The target is a Cupin type-2 domain-containing protein from the Parcubacteria group.

Target sequence: MENKEKIKQRMLREGFSIISEYDDPPNEVFPDHDHPGDQLLIIVRGSIEVTVSGKTSILKPRDEIFFPAKVVHKAKIGPEGCLYIDGERPAAQE

Starting nanobody, numbered sequentially along the chain: QVQLQESGGGLVQAGGSLRLSCAASGSDFSNNQMGWYRQAPGKQREFVAISLLDLDIYAGSVKGRFTISRDNAKNTVYLQMNSLEPEDTAVYYCNVLLSGRQYWGQGTQVTVSA

Structure prediction before any mutation:
Amino acid sequence: MENKEKIKQRMLREGFSIISEYDDPPNEVFPDHDHPGDQLLIIVRGSIEVTVSGKTSILKPRDEIFFPAKVVHKAKIGPEGCLYIDGERPAAQE
Amino acid sequence: QVQLQESGGGLVQAGGSLRLSCAASGSDFSNNQMGWYRQAPGKQREFVAISLLDLDIYAGSVKGRFTISRDNAKNTVYLQMNSLEPEDTAVYYCNVLLSGRQYWGQGTQVTVSA
């Protein structure tokens, strides 16, 4: 299992200015949403189901996904809960 | 160390097709996000397509025309570009996400003439 502090430090180096740690309960649902900026999720423990454009994948420890700004997605926390690190940054400028 | 090599760019007439390839090395990327971005002259680099596990994510401007796919045994991601328009003219960059960092290839030029 990768060290959470090491993950947060890498996110900072990559320009993610809002870094949050979540430990969400089993089966919690996050309906379709997007962000004005870029978002990086890195899974530490448990699992999370991610759905984009009708396709679904389950992310497990060490998996990561980068959502470019404005990409709509939804999520459902796995049956064992999910600990993950969430980094957000402004979308790339012109 | 991660290296990405794009190929398949070129000059094509509007309505035509191209297939881009990106061979990756330095790790097994089967469970990593790989994708394609592009940058037109004078513009910001923009997202085109991303592949992760069972997810395929497309920018709205290319949805229905472009298809991302991958061959994990070859550590390679592809972009099939159909119904090309002059607005698709750009340098196309391959990308892989590894341990929170995005790694980039050198790019391949795609030029779509009217």

All structures and binding outcomes described here were computed, and none was measured in an experiment.

## Mutant 1: R101E

R101E reversed the charge of Arg101 in the nanobody's CDR3, which rested against the target's Glu14. Predicted binding was essentially unchanged, and the starting design remained the running best. Glu101 still touched Glu14 despite their like charges, suggesting that charge pairing mattered little here.

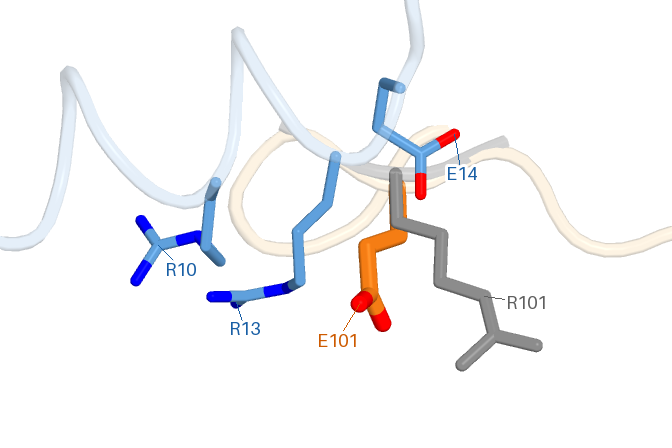
R101E near Arg10, Arg13 and Glu14, with the old side chain gray, the new one orange and target residues blue. The close-ups each come from a single predicted structure, whose polar contacts are dashed; only those that persist from model to model count as bonds in the text.

## Mutant 2: L97Y

Leu97 in CDR3 nestled against the target's Leu40, Glu64, Ile65 and Phe66. Changing it to tyrosine was predicted to be very harmful, so leucine stayed. The model could not place the mutant reliably, perhaps because this largely nonpolar site had no room for a phenol ring.

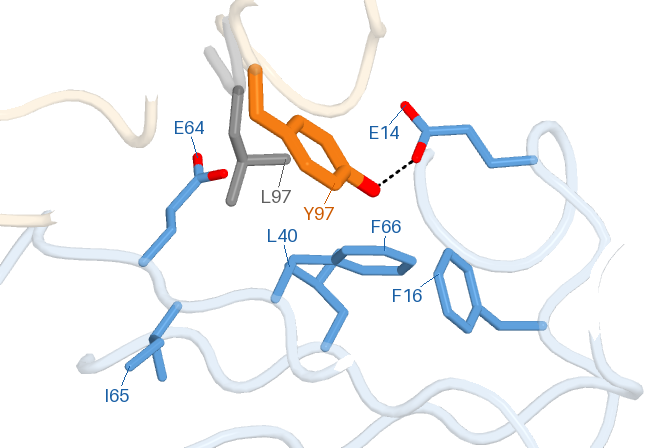
L97Y among target residues including Leu40, Glu64, Ile65 and Phe66.

## Mutant 3: S99D

S99D replaced a CDR3 serine whose backbone hydrogen-bonded to the target's Arg10 and Glu64. The mutant was expected to be a stronger binder and became the running best. Asp99 kept both bonds and also leaned on Arg10, whose positive charge probably outweighed repulsion from nearby Glu64.

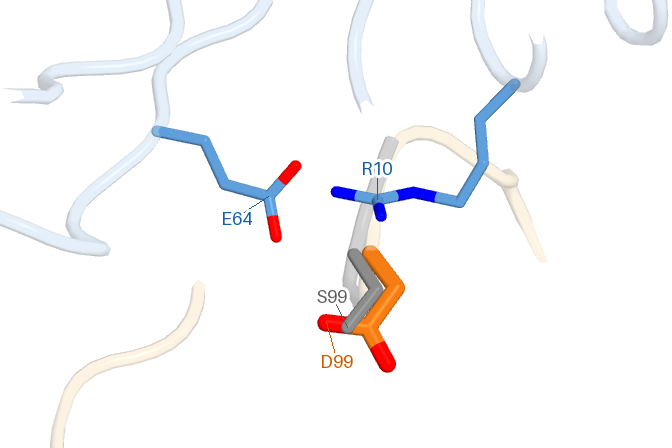
S99D beside the target's Arg10 and Glu64.

## Mutant 4: Q102Y

Gln102 in CDR3 touched the target's Phe66 and hydrogen-bonded to its Arg89. With tyrosine there, the nanobody was far less likely to bind, by the model, and the mutation was dropped. No dependable complex emerged to show what the new side chain did.

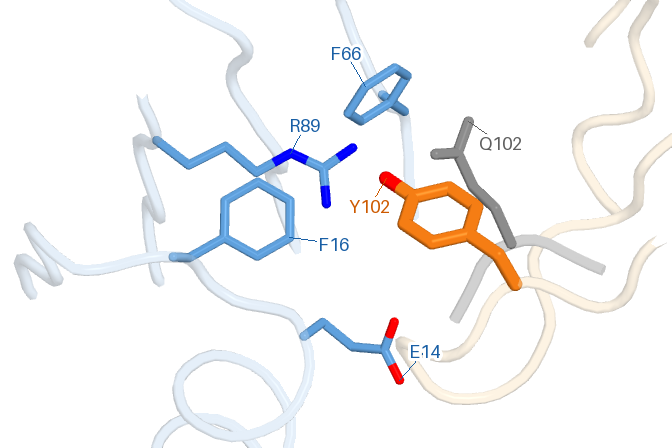
Q102Y with the target's Glu14, Phe16, Phe66 and Arg89.

## Mutant 5: L55F

L55F enlarged a CDR2 leucine lying across the target's Val50, Lys55, Thr56 and Ser57. A much weaker binder was predicted, and leucine was retained. The mutant's placement was uncertain, but a rigid ring may have fitted this strand surface less well than a branched chain.

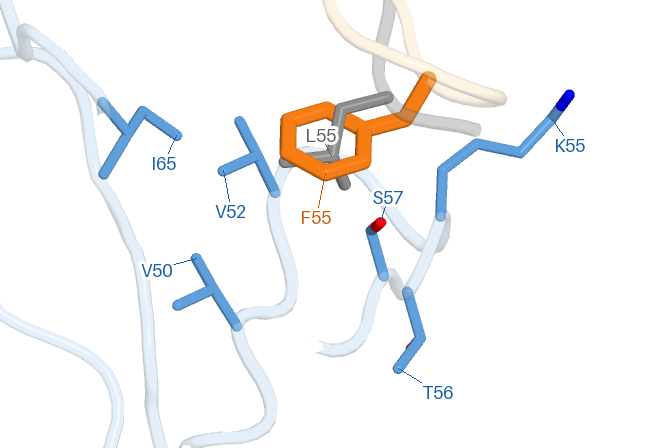
L55F near the target's Val50, Lys55, Thr56 and Ser57.

## Mutant 6: L55Y

Tyrosine next replaced the same leucine beside the target's Val50 and Lys55. This too was predicted to be very harmful and was discarded. Again no convincing arrangement was found, which suggested that the trouble was the ring, with or without a hydroxyl.

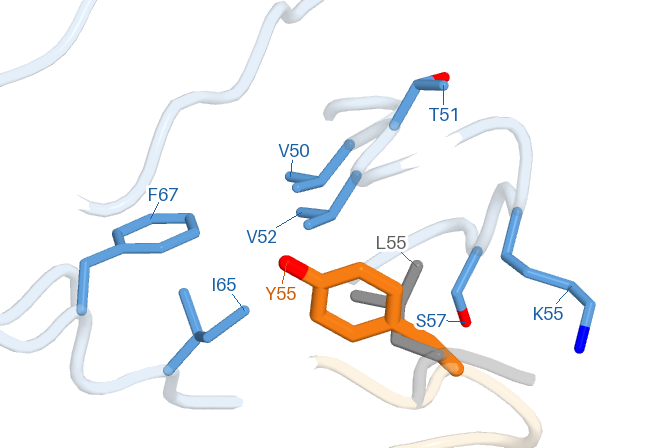
L55Y laid onto the earlier design's pose, near the target's Val50, Val52, Lys55 and Ile65.

## Mutant 7: L52W

Leu52 in CDR2 made a hydrophobic contact with the target's Ile65. The L52W mutant was expected to be a far weaker binder and was set aside. Trp52 lay against the target's Ser57, Leu59 and Asp63 instead, while the nanobody's Leu55 lost touch with target Val50. The indole seemed too large to preserve the local fit.

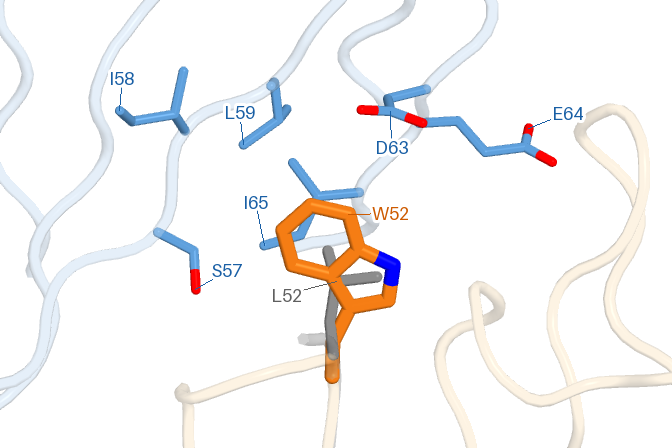
L52W with the target's Ser57, Leu59, Asp63 and Ile65.

## Mutant 8: R101N

R101N put a short amide in place of the CDR3 arginine that rested on the target's Glu14. By the model, binding became much less likely, so arginine stayed. Asn101 only grazed the target's Arg10 and Glu14. Since glutamate had been tolerated, albeit before S99D, reach probably mattered more than charge.

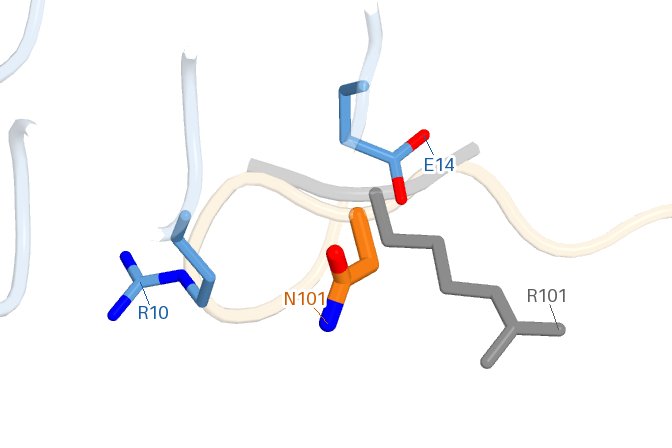
R101N beside the target's Arg10 and Glu14.

## Mutant 9: Q33L

Gln33 in CDR1 lay against the target's Phe66 and hydrogen-bonded to its backbone. Leucine here was predicted to be very harmful and was not kept. Its side chain cannot make that bond, but without a trustworthy model of the complex the explanation remained tentative.

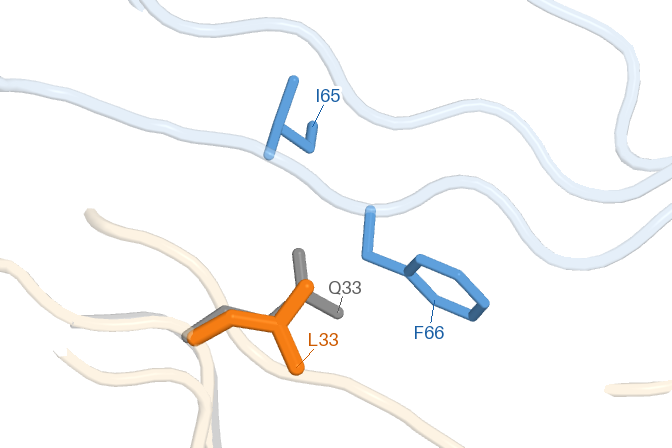
Q33L laid onto the earlier design's pose, beside the target's Ile65 and Phe66.

## Mutant 10: N32H

N32H changed a CDR1 asparagine that only brushed the target's Glu64. The mutation was predicted to be harmless but no help, and the running best stood. His32 made similarly slight contact, as one might expect at the edge of an interface.

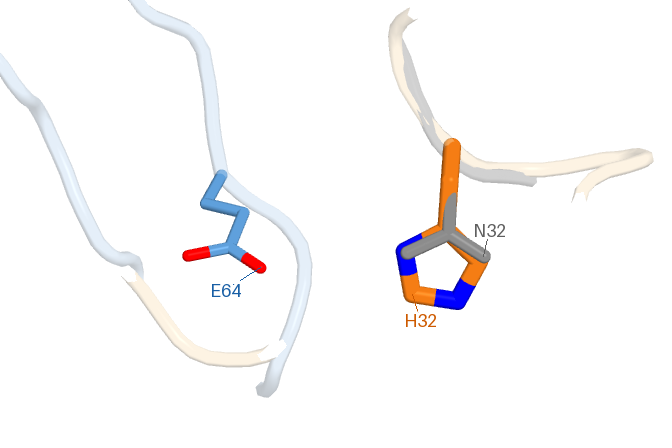
N32H near the target's Glu64.

## Mutant 11: Q102F

Q102F revisited the CDR3 glutamine that contacted the target's Phe66 and Arg89. This mutant was expected to be a much stronger binder and became the running best, carrying S99D with it.

Phe102 gave up the Arg89 hydrogen bond, settled against the target's Glu14, Phe16 and Phe66, and bonded to Glu14 through its own backbone. Elsewhere, the nanobody's Gln44 gained a hydrogen bond to the backbone of target Gln93, and Arg101 took over from Asp99 in leaning on target Arg10. The nanobody's Asp56 lost its salt bridge to target Lys55, and Leu97 parted from Phe66.

Nesting a nonpolar ring against two target phenylalanines probably more than repaid those losses. Tyrosine's very different result suggested that its hydroxyl could not be accommodated.

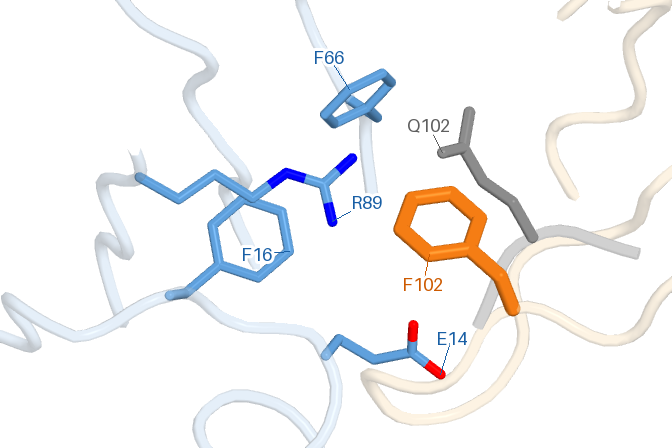
Q102F with the target's Glu14, Phe16, Phe66 and Arg89.

## Mutant 12: N31R

Asn31 in CDR1 scarcely reached the target's Asp63. Its mutation to arginine was predicted to be helpful and joined the running best. Arg31 formed a salt bridge with Asp63, and the bridge from nanobody Asp56 to target Lys55 returned. These pairings apparently outweighed Arg31's closeness to the target's positive Lys60.

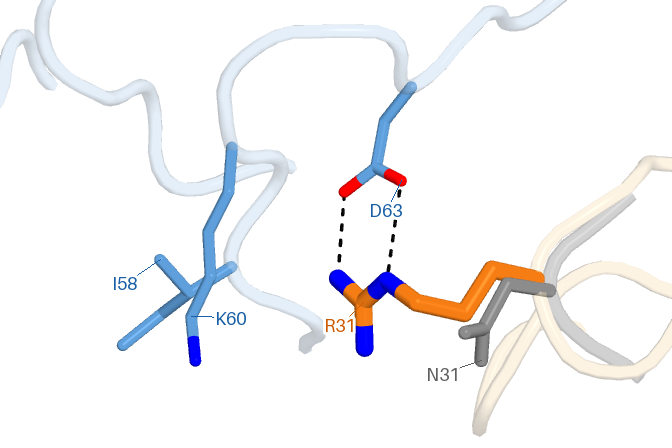
N31R near the target's Ile58, Lys60 and Asp63.

## Mutant 13: Q33L

Q33L again removed the glutamine bonded to the backbone of target Phe66, now with Arg31 and Phe102 present. This time the mutant was about as likely to bind as the running best, by the model, and was not adopted. Leu33 touched the target's Ile65 and Phe66, while nanobody Phe47 and Leu97 lost contact with target Val71 and Ile65, respectively. The intervening mutations may have made the hydrogen bond dispensable.

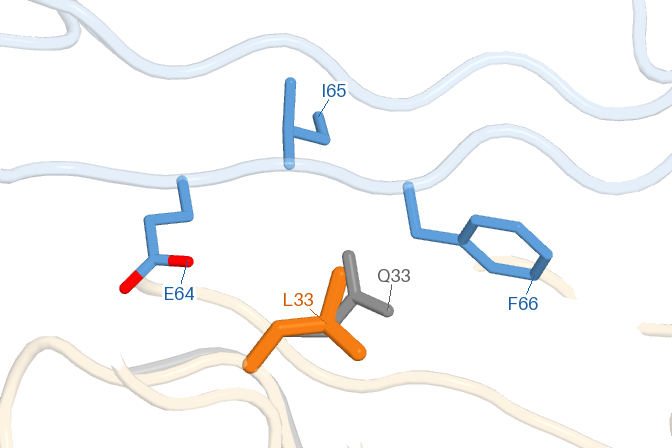
Q33L beside the target's Glu64, Ile65 and Phe66.

## Mutant 14: L55W

L55W placed tryptophan where the CDR2 leucine met the target's Val50 and Lys55 through Ser57. The prediction was a weaker binder, so leucine remained. Trp55 reached the target's Val52, Leu59 and Ile65 and hydrogen-bonded to the backbone of its Lys55. However, nanobody Asp54 lost its backbone bond to target Ser57, and Phe47 left target Val71. The ring probably won its contacts by disturbing the surrounding fit.

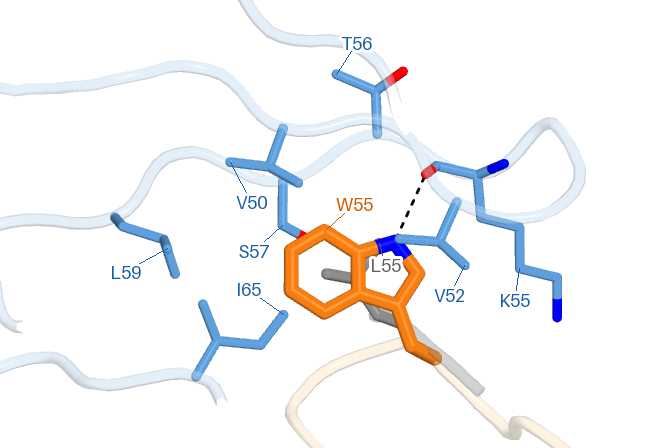
L55W among the target's Val50, Val52, Lys55, Ser57, Leu59 and Ile65.

## Mutant 15: G100D

Gly100 in CDR3 hydrogen-bonded through its backbone to the target's Glu64. Aspartate there was predicted to do great harm and was rejected. Asp100 kept the bond, touched the target's Ile42 and formed a salt bridge with its Arg10, but sat close to negative Glu64. The nanobody's Arg101 shifted from Arg10 to target Glu14, and Phe102 lost its hold on Glu14. Repulsion and loop rearrangement likely cost more than the bridge supplied.

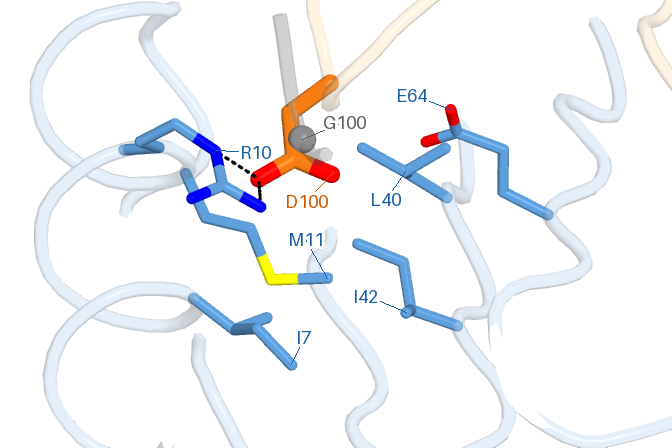
G100D near the target's Arg10, Ile42 and Glu64.

## Mutant 16: F102Q

F102Q restored glutamine in place of the ring lying against the target's Glu14, Phe16 and Phe66. The model made this mutant less likely to bind, and phenylalanine was kept. Gln102 touched Phe66 and recovered the bond to target Arg89, but no longer engaged Glu14 or Phe16. The ring's contacts again appeared to be worth more.

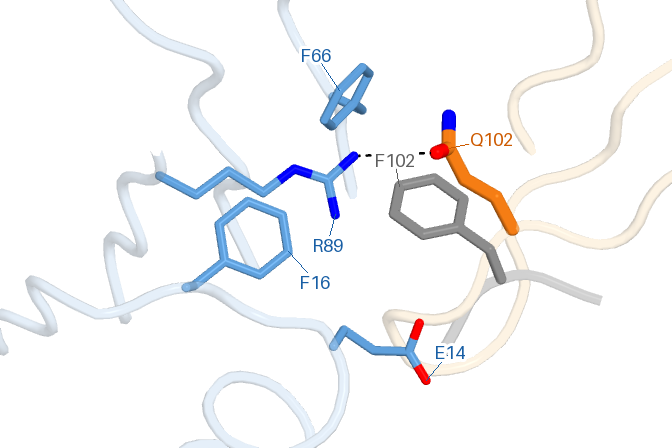
F102Q with the target's Glu14, Phe16, Phe66 and Arg89.

## Mutant 17: L52Y

L52Y replaced the CDR2 leucine resting on the target's Ile65. The mutant was expected to be a weaker binder and was not carried forward. Tyr52 kept that contact, added the target's Leu59 and Glu64, and hydrogen-bonded to the Glu64 backbone. Meanwhile, nanobody Leu55 slid from target Val50 to Val52. L52W had also cost the Val50 contact, so bulk here probably unseated Leu55.

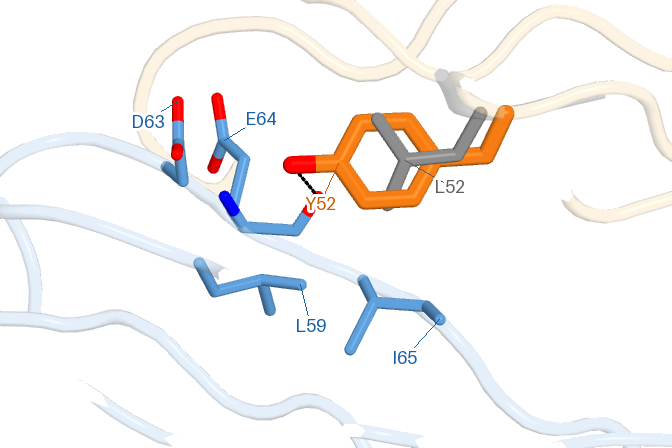
L52Y beside the target's Leu59, Asp63, Glu64 and Ile65.

## The final design and the target's preferences

The overall best was mutant 12, combining N31R, S99D and Q102F. It was expected to be a far stronger binder than the starting nanobody, and its interface was modelled with confidence.

Final sequence: QVQLQESGGGLVQAGGSLRLSCAASGSDFSRNQMGWYRQAPGKQREFVAISLLDLDIYAGSVKGRFTISRDNAKNTVYLQMNSLEPEDTAVYYCNVLLDGRFYWGQGTQVTVSA

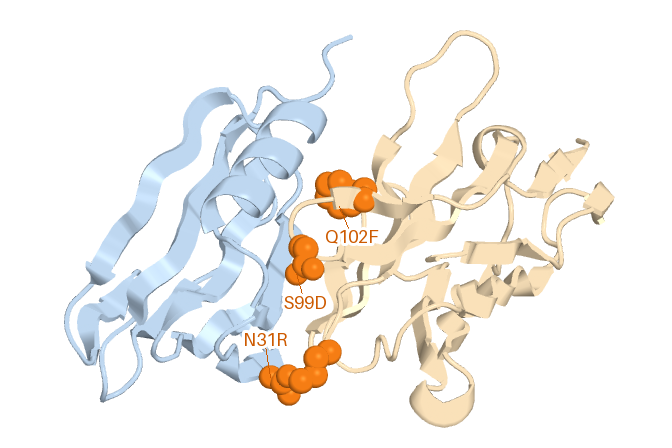
The final complex, with the target pale blue, the nanobody pale orange, and the side chains from N31R, S99D and Q102F as orange spheres.

In CDR3, the predictions favored phenylalanine at 102 against the target's Phe16 and Phe66, leucine at 97, and a side chain at 101 long enough to reach the target's helix. Aspartate at 99 and glycine at 100 held target Glu64 through their backbones. In CDR1, they favored arginine at 31 facing target Asp63, with glutamine the safer choice at 33. In CDR2, leucines at 52 and 55 suited the target's strands. Nanobody Phe47, Ile50 and Ile57 supplied further hydrophobic contacts but were never varied.

The predictions argued against aromatic rings at 52 and 55, tyrosine at 97 or 102, aspartate at 100 and asparagine at 101. Extra contacts alone were not enough: the modelled interface favored side chains sized to their sites, with charges suited to their whole neighborhood.